# Design review: a minibinder for a GatB/YqeY domain-containing protein

Target sequence: MLRDDINAALKEALKAQDKKRTGTLRLINAALKDRDIEQRGHGKDPLNDDELRALLAKMVKQREESAKIYDEGGRPELAAQEREEITYIQAFLPKQLSEADTRAAIAAVIAEIEAKGIKDMGRTMAVLKERHAGALDFGKASGWVKEALTAA

Starting binder sequence: RSDEEKLEALKRVARRLVRRYGAERAADLLILEMRRMGVSLLSPVGIAAYRFLLQTVERAEEAARQ

This is the structural model for those sequences.
Amino acid sequence: MLRDDINAALKEALKAQDKKRTGTLRLINAALKDRDIEQRGHGKDPLNDDELRALLAKMVKQREESAKIYDEGGRPELAAQEREEITYIQAFLPKQLSEADTRAAIAAVIAEIEAKGIKDMGRTMAVLKERHAGALDFGKASGWVKEALTAA
Amino acid sequence: RSDEEKLEALKRVARRLVRRYGAERAADLLILEMRRMGVSLLSPVGIAAYRFLLQTVERAEEAARQ
Repeated sequence: MLRDDINAALKEALKAQDKKRTGTLRLINAALKDRDIEQRGHGKDPLNDDELRALLAKMVKQREESAKIYDEGGRPELAAQEREEITYIQAFLPKQLSEADTRAAIAAVIAEIEAKGIKDMGRTMAVLKERHAGALDFGKASGWVKEALTAA
Repeated sequence: RSDEEKLEALKRVARRLVRRYGAERAADLLILEMRRMGVSLLSPVGIAAYRFLLQTVERAEEAARQ
């Protein structure tokens, strides 16, 4: 279970005295515990692996937004810290597709659903999200989908 | 209250909790305090407060070694 992988990683980071990684992993566990309490209040089980991946993806998105703000504010050292934490979180998410693999996946979806143009962008993105959740940067992918739909 | 005021209040709480209860217990108690204040742990304020707690723990541990 992914929860066990996160806990094992925390033990390893503590042994290695990796303070930055430990800090990120402790925050992940705190967020997980907080979400488990919320689910219990609704009569639900603790987060399963898919729900946990969704939580981690949200944490990544928040850090991407913070890094952008720090870059715009002339604080590149803080942006770099945010991006470093992203790498610690992404270790528990599916392997990210390369640009080439992403473009191939986009082309495959367009062909399968017979997308004809930009009006089909929402439909195309929905299928990509369903198949590749957590494995794609959908900000970059949206641009590539737009390119593919307008070239056809 | 503004996010800056919430953050400063949480920082004060974090310093007190670390001093009184030590690192592990202080972290759990800060999370409970954030819930009472309606501060999401995933919000910018919650993340900043938790990072401040970890920095406070680190400083306290360094001081204890000297």

The target is a GatB/YqeY domain-containing protein from Alphaproteobacteria, possibly a single domain of it. The site is helical. One stretch runs from K19 to E38, with the nonpolar L27, A30 and A31 among charged residues such as K33 and D34. A second runs from L55 to R63, and the acidic E82 and E85 complete the surface.

The binder has 66 residues, and at the outset it cannot be placed on the target with confidence. Each step makes a mutation in the parent, the best design so far. All structures are computed, and every effect comes from comparing predicted interfaces, with nothing measured.

## 1. L42K

Once L42K is introduced, the predicted interaction with the target weakens. The mutation swaps a hydrophobic leucine in a binder loop for a positively charged lysine. Neither version docks reliably, so no contact can explain the drop. The starting design remains the parent.

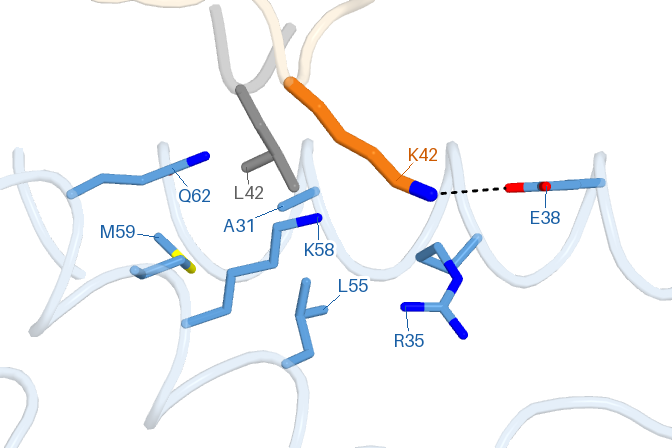
L42K near target residues including L55, K58 and Q62, with the old side chain in gray, the new one in orange and the target's residues in blue. Here and below, any dashes link polar atoms that lie close in one sampled model; some don't hold up in repeat predictions, and the text doesn't count them.

## 2. L53F

If L53F is applied to the binder, predicted binding goes up sharply. The complex now has a credible pose, yet F53, in helix 3, makes no consistent contact with the target. The benefit is presumably indirect: the larger aromatic side chain may fill out the binder's core and steady its binding face. L53F is carried forward.

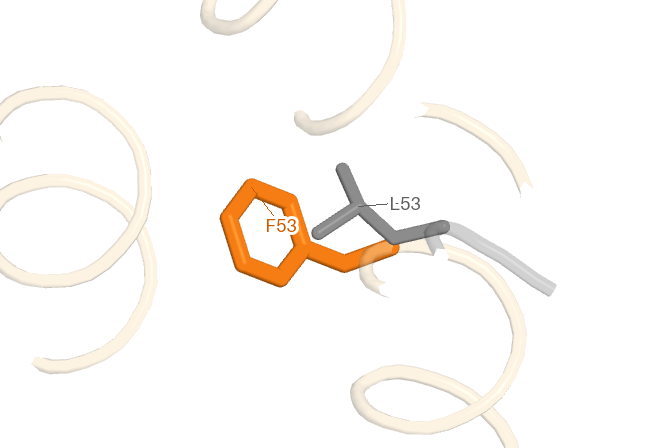
L53F, with no target residue close enough to be drawn.

## 3. M34G

Binding-wise, the M34G variant is predicted to be severely impaired. The binder's M34, in helix 2, has no lasting contact with the target, but with glycine there the pose becomes uncertain again. Glycine removes side-chain packing and favors helices poorly, so the likely damage is to the binder's own fold. Methionine stays.

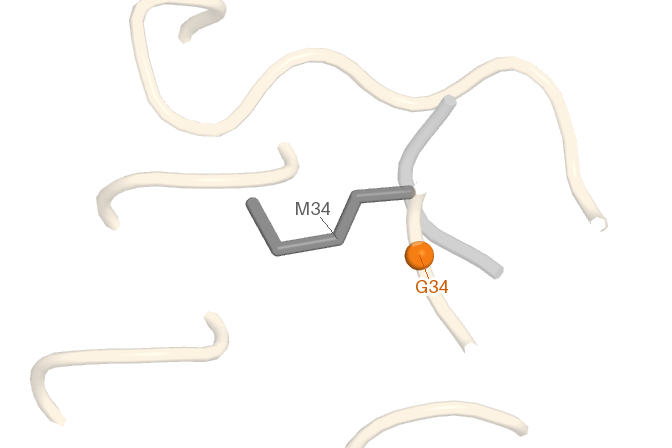
M34G, with no target residue within drawing range.

## 4. P44L

For P44L, predicted binding moves steeply downward. In helix 3, P44 only grazes target Q62, and leucine only grazes target S66. Elsewhere, binder I31 loses its packing against target K33. Proline's rigid backbone may help set the angle between the loop and the helix, which would explain an effect felt so far away. The mutation is dropped.

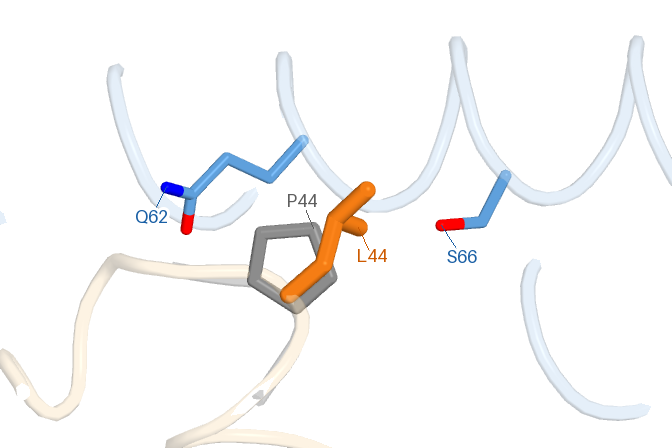
P44L beside target Q62 and S66.

## 5. R35I

Modelled binding strength for the R35I variant seems far lower than for the parent. The binder's R35, in helix 2, forms a salt bridge with target D34, hydrogen-bonds to that residue's backbone and lies against target I37 and E38. Isoleucine is short and nonpolar and cannot supply the polar interactions. Their loss probably explains why the variant no longer docks convincingly, and arginine is retained.

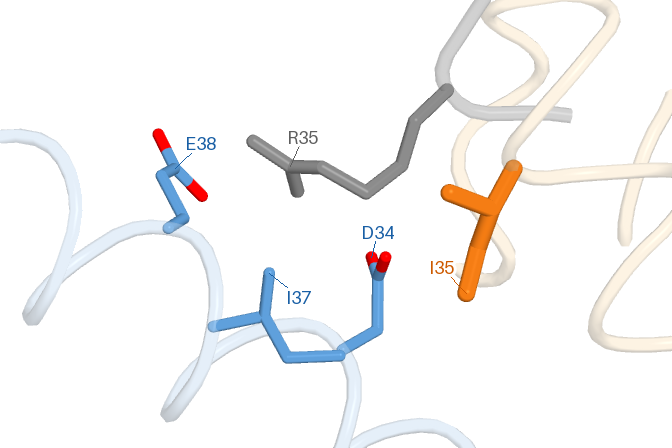
R35I with target D34, I37 and E38.

## 6. L41F

Predicted affinity after L41F stands below that of the parent. In the binder loop, L41 rests against target A30, A31 and D34. Phenylalanine keeps these neighbors and also reaches target L27, but the added contact brings no benefit. A rigid ring may sit awkwardly on the shallow surface that the alanines form. The parent is unchanged.

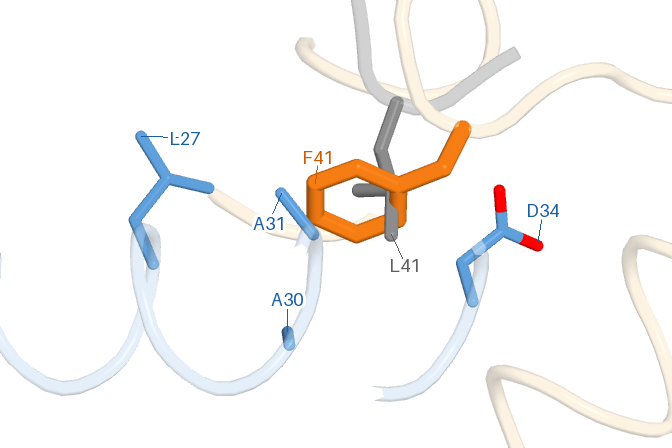
L41F against target L27, A30, A31 and D34.

## 7. E58G

With E58G in place, the modelled interaction persists essentially unaltered. The binder's E58, in helix 3, leans against target K19 and forms a salt bridge with it, and glycine gives up both interactions. The ion pair seems to be worth little, as is common where water competes for exposed charges. With no gain, E58G is not adopted.

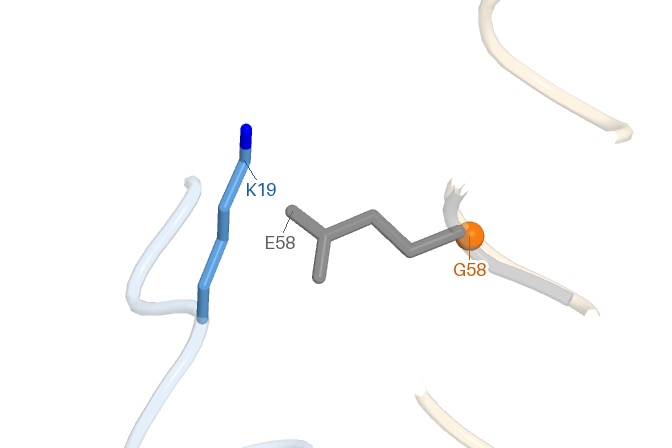
E58G opposite target K19.

## 8. L41M

If L41M is applied, binding is expected to go up. Methionine covers target A30, A31 and D34 as leucine does, and its backbone now hydrogen-bonds to D34. Binder R51 also settles against target L27, while binder L54 loses touch with target G23.

Unlike leucine or phenylalanine, methionine is unbranched and flexible, which may let the loop seat well enough to make that hydrogen bond. L41M joins L53F in the parent.

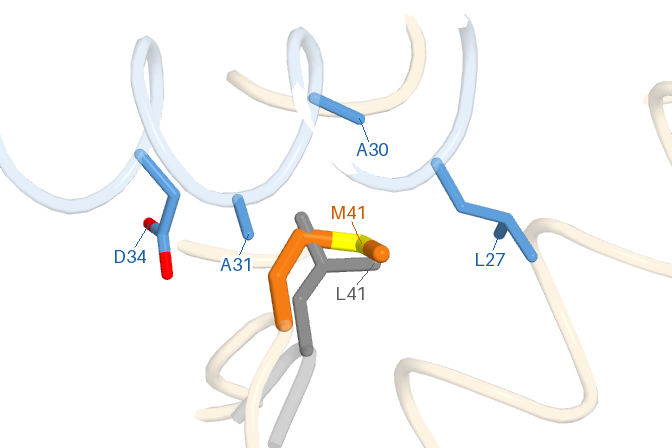
L41M with target L27, A30, A31 and D34.

## 9. R59E

In predicted binding, the R59E variant is about unchanged. The mutation reverses a charge in the binder's helix 3, but neither arginine nor glutamate engages the target consistently. Charge at this position appears to matter little, and the parent keeps R59.

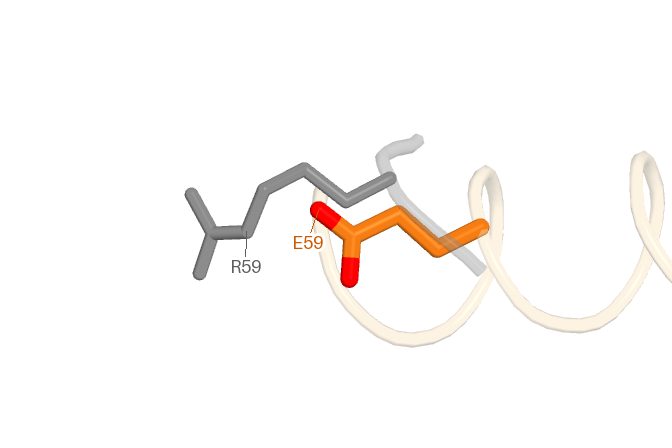
R59E, with no target residue near enough to show.

## 10. L54F

L54F sends computed binding far downward. In helix 3, L54 lies against target R26. Phenylalanine adds target L27, and new packing appears between binder I47 and target Q62 and between binder E58 and target K19.

However, the hydrogen bond from the M41 backbone to target D34 disappears, as does the contact of binder R51 with L27. The ring may crowd R51 away and shift the binder, undoing the gains of step 8. Leucine stays.

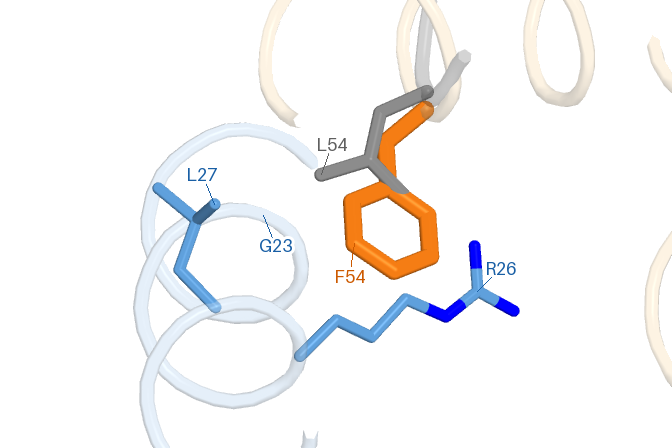
L54F facing target G23, R26 and L27.

## 11. L42D

Predicted binding strength for the L42D variant seems level with the parent. In the loop, L42 touches target L55 and hydrogen-bonds through its backbone to target Q62. Aspartate keeps that bond and trades the hydrophobic contact for salt bridges with the target's R35 and K58, while binder I31 slips off target K33.

The gains and losses apparently cancel. These basic neighbors might also disfavor lysine, though step 1 offers no reliable pose to check. L42D is not taken up.

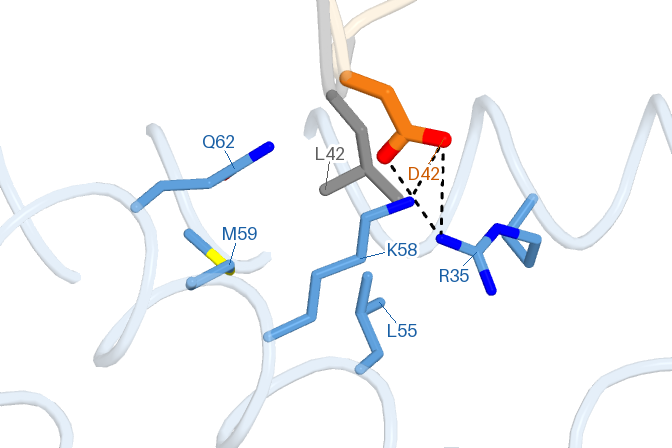
L42D among target R35, L55, K58, M59 and Q62.

## 12. R35Y

Expected affinity after R35Y stands far below that of the parent. Tyrosine at this helix 2 position preserves the packing against target I37 and E38, but loses both the salt bridge and the hydrogen bond to target D34. Together with R35I, this suggests that packing alone is insufficient and that the site needs arginine's charged, hydrogen-donating tip. The binder keeps R35.

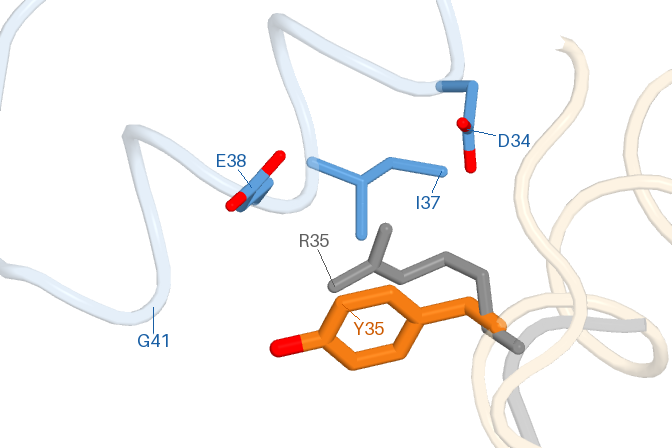
R35Y near target D34, I37 and E38.

## 13. L42Y

Once L42Y is introduced, the computed interaction weakens greatly. Tyrosine retains the backbone bond to target Q62 and spreads over the target's R35, L55 and K58, and binder L54 regains target G23. Next door, though, M41 loses its backbone hydrogen bond to target D34. The bulky ring probably displaces the loop in a way that the compact leucine and aspartate do not. The mutation is set aside.

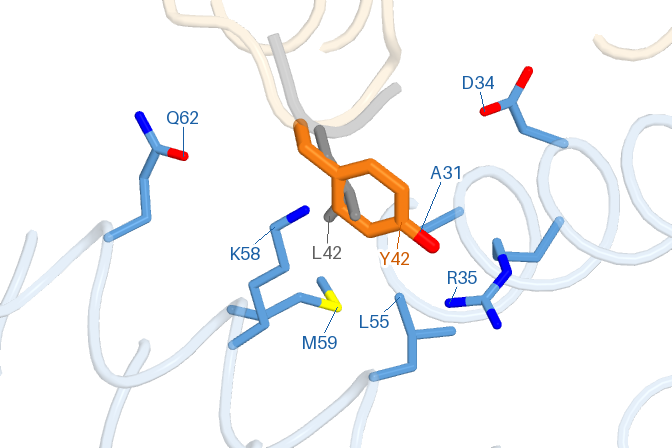
L42Y with surrounding target residues including R35, L55, K58 and Q62.

## 14. S40A

If S40A is applied, modelled binding goes down sharply. Serine and alanine at this loop position both merely brush target D34, but the contacts around them rearrange. Binder L42 moves from target L55 to A31. Binder M41 picks up target L27 as binder R51 loses it, and binder Y50 gains target R26.

The serine hydroxyl may help shape the loop from within, although the target contacts do not establish this. S40 is retained.

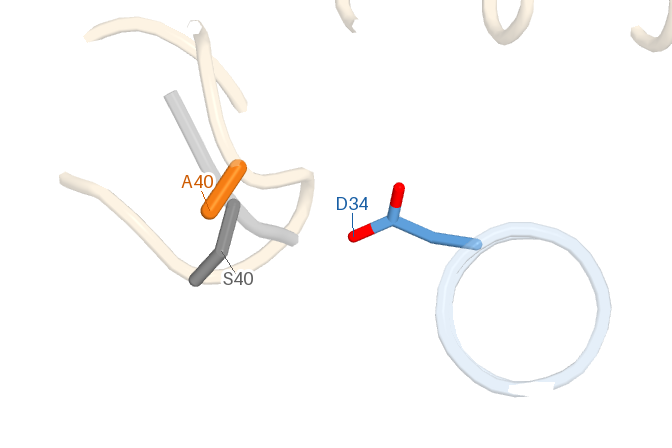
S40A next to target D34.

## 15. R65P

As far as binding goes, the R65P variant is predicted to be roughly unchanged. The position lies at the far end of helix 3, and neither residue holds a contact with the target. Proline usually disrupts a helix, but so near the binder's terminus there is presumably little to disrupt. The parent stays as it is.

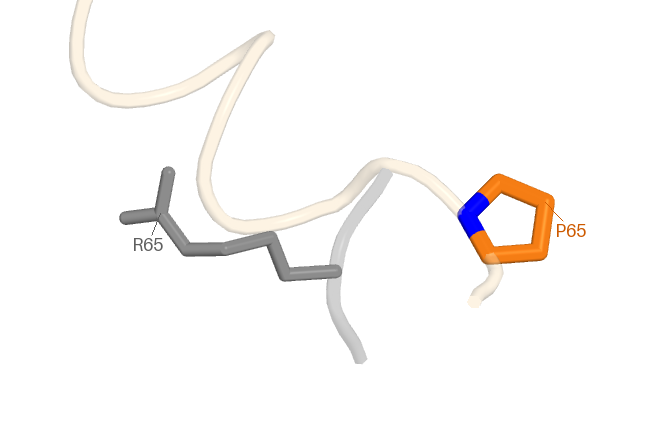
R65P, with the old binder laid onto the new pose and no target residue close enough to be drawn.

## 16. I47T

For I47T, the predicted direction of binding is upward. In helix 3, I47 makes only glancing contact with target Q62, whereas threonine forms a hydrogen bond with it. Threonine keeps the branched shape in a smaller side chain and offers a hydroxyl to a polar neighbor, which is the likely source of the gain. I47T is carried forward with L53F and L41M.

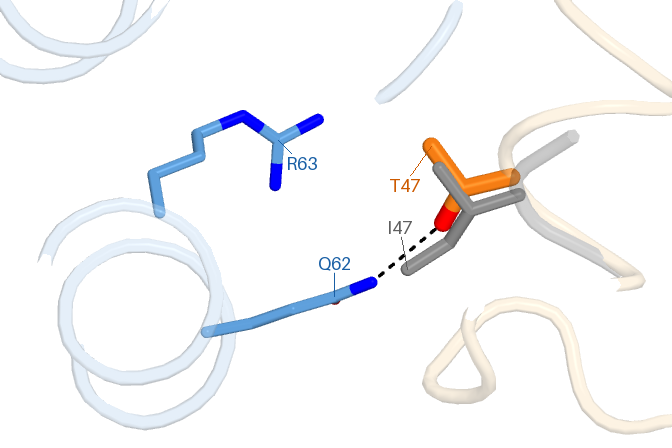
I47T beside target Q62 and R63.

## 17. S40K

Computed binding strength for the S40K variant seems lower than for the parent. Where the loop serine just skims target D34, lysine reaches target E38 and forms a salt bridge. Binder L42 gains packing with target A31 and M59, and binder E58 with target K19, but binder R51 loses its salt bridge to target E82.

As with alanine, replacing serine shifts contacts elsewhere, which again suggests a role in positioning the loop. The new ion pair does not appear to compensate, and S40K is dropped.

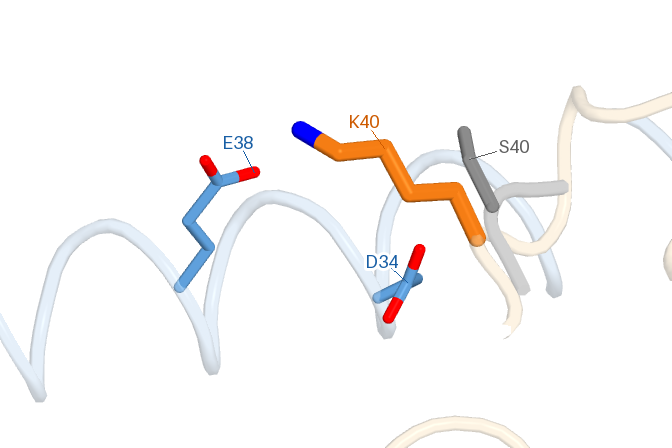
S40K with target D34 and E38.

## 18. M41F

Predicted affinity after M41F stands far below that of the parent. As in step 6, phenylalanine in the loop covers target L27, A30, A31 and D34. Here it also costs the backbone hydrogen bond to D34 and the contact between binder R51 and L27, while binder L54 returns to target G23. This reverses the changes that came with methionine and supports the idea that the patch suits a pliable side chain. M41 stays.

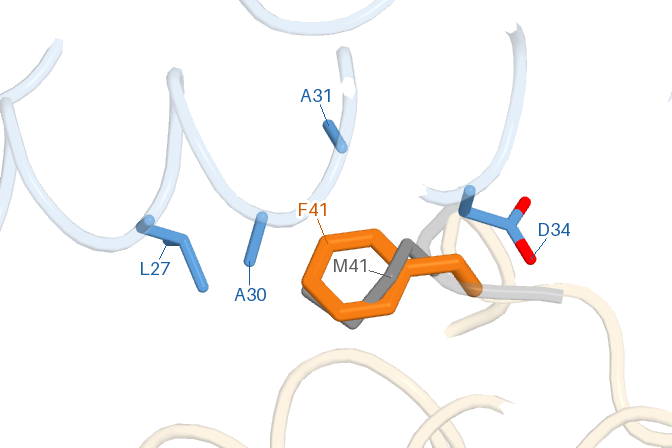
M41F against target L27, A30, A31 and D34.

## 19. E58D

After E58D is introduced, the predicted interaction remains much the same. Aspartate keeps the negative charge in helix 3 but is shorter, and the salt bridge to target K19 is lost. As with glycine, the loss has little effect, so this pairing looks dispensable. The parent keeps E58.

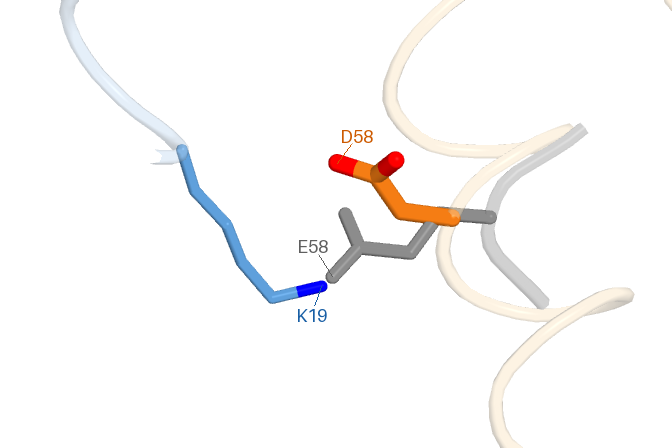
E58D opposite target K19.

## What this target wants from a binder

The best design is the product of step 16, carrying L41M, I47T and L53F. It has a confidently modelled interface and is predicted to bind far better than the start.

Final binder sequence: RSDEEKLEALKRVARRLVRRYGAERAADLLILEMRRMGVSMLSPVGTAAYRFFLQTVERAEEAARQ

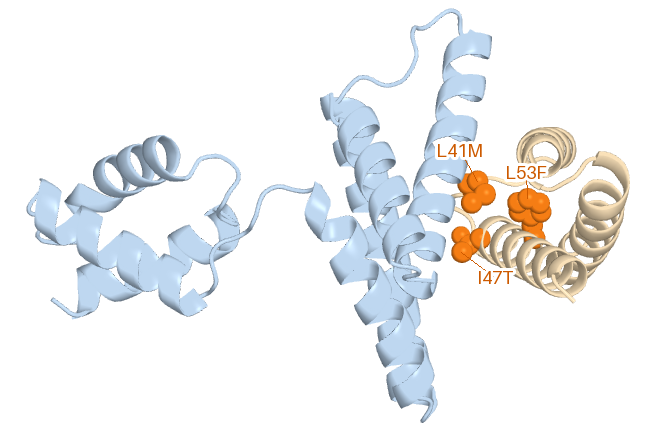
The whole final complex, with the target in pale blue, the binder in pale orange and the side chains that differ from the start as orange spheres.

The predictions favor an interface centered on target D34 and the neighboring L27, A30 and A31. They favor arginine at binder position 35 to pair with D34, and a flexible methionine at 41 to cover the alanines while its backbone bonds to D34. Position 47 does better with a small hydrogen-bonding threonine facing target Q62. Leucine suits position 54, against target R26, and position 42, near target L55 and K58, takes leucine or aspartate about equally well.

Other contacts complete the model but are not tested by mutation. Binder D28 pairs with target K33, and binder I31 lies across target A30, K33 and D34. Binder Y50 covers target L27 and A30. Binder R51 touches L27 and bridges to target E82 and E85, despite the like charge of target R63 nearby.

The predictions also favor keeping binder F53, M34, S40 and P44, which hardly contact the target and probably shape the binding face. Positions 58, 59 and 65 tolerate the changes tried. They argue against uncharged replacements at 35, glycine at 34, lysine at 42 and aromatic rings at 41, 42 or 54. Those rings all reach more of the target yet lower predicted binding, so extra contact appears less valuable here than preserving the polar bonds to D34.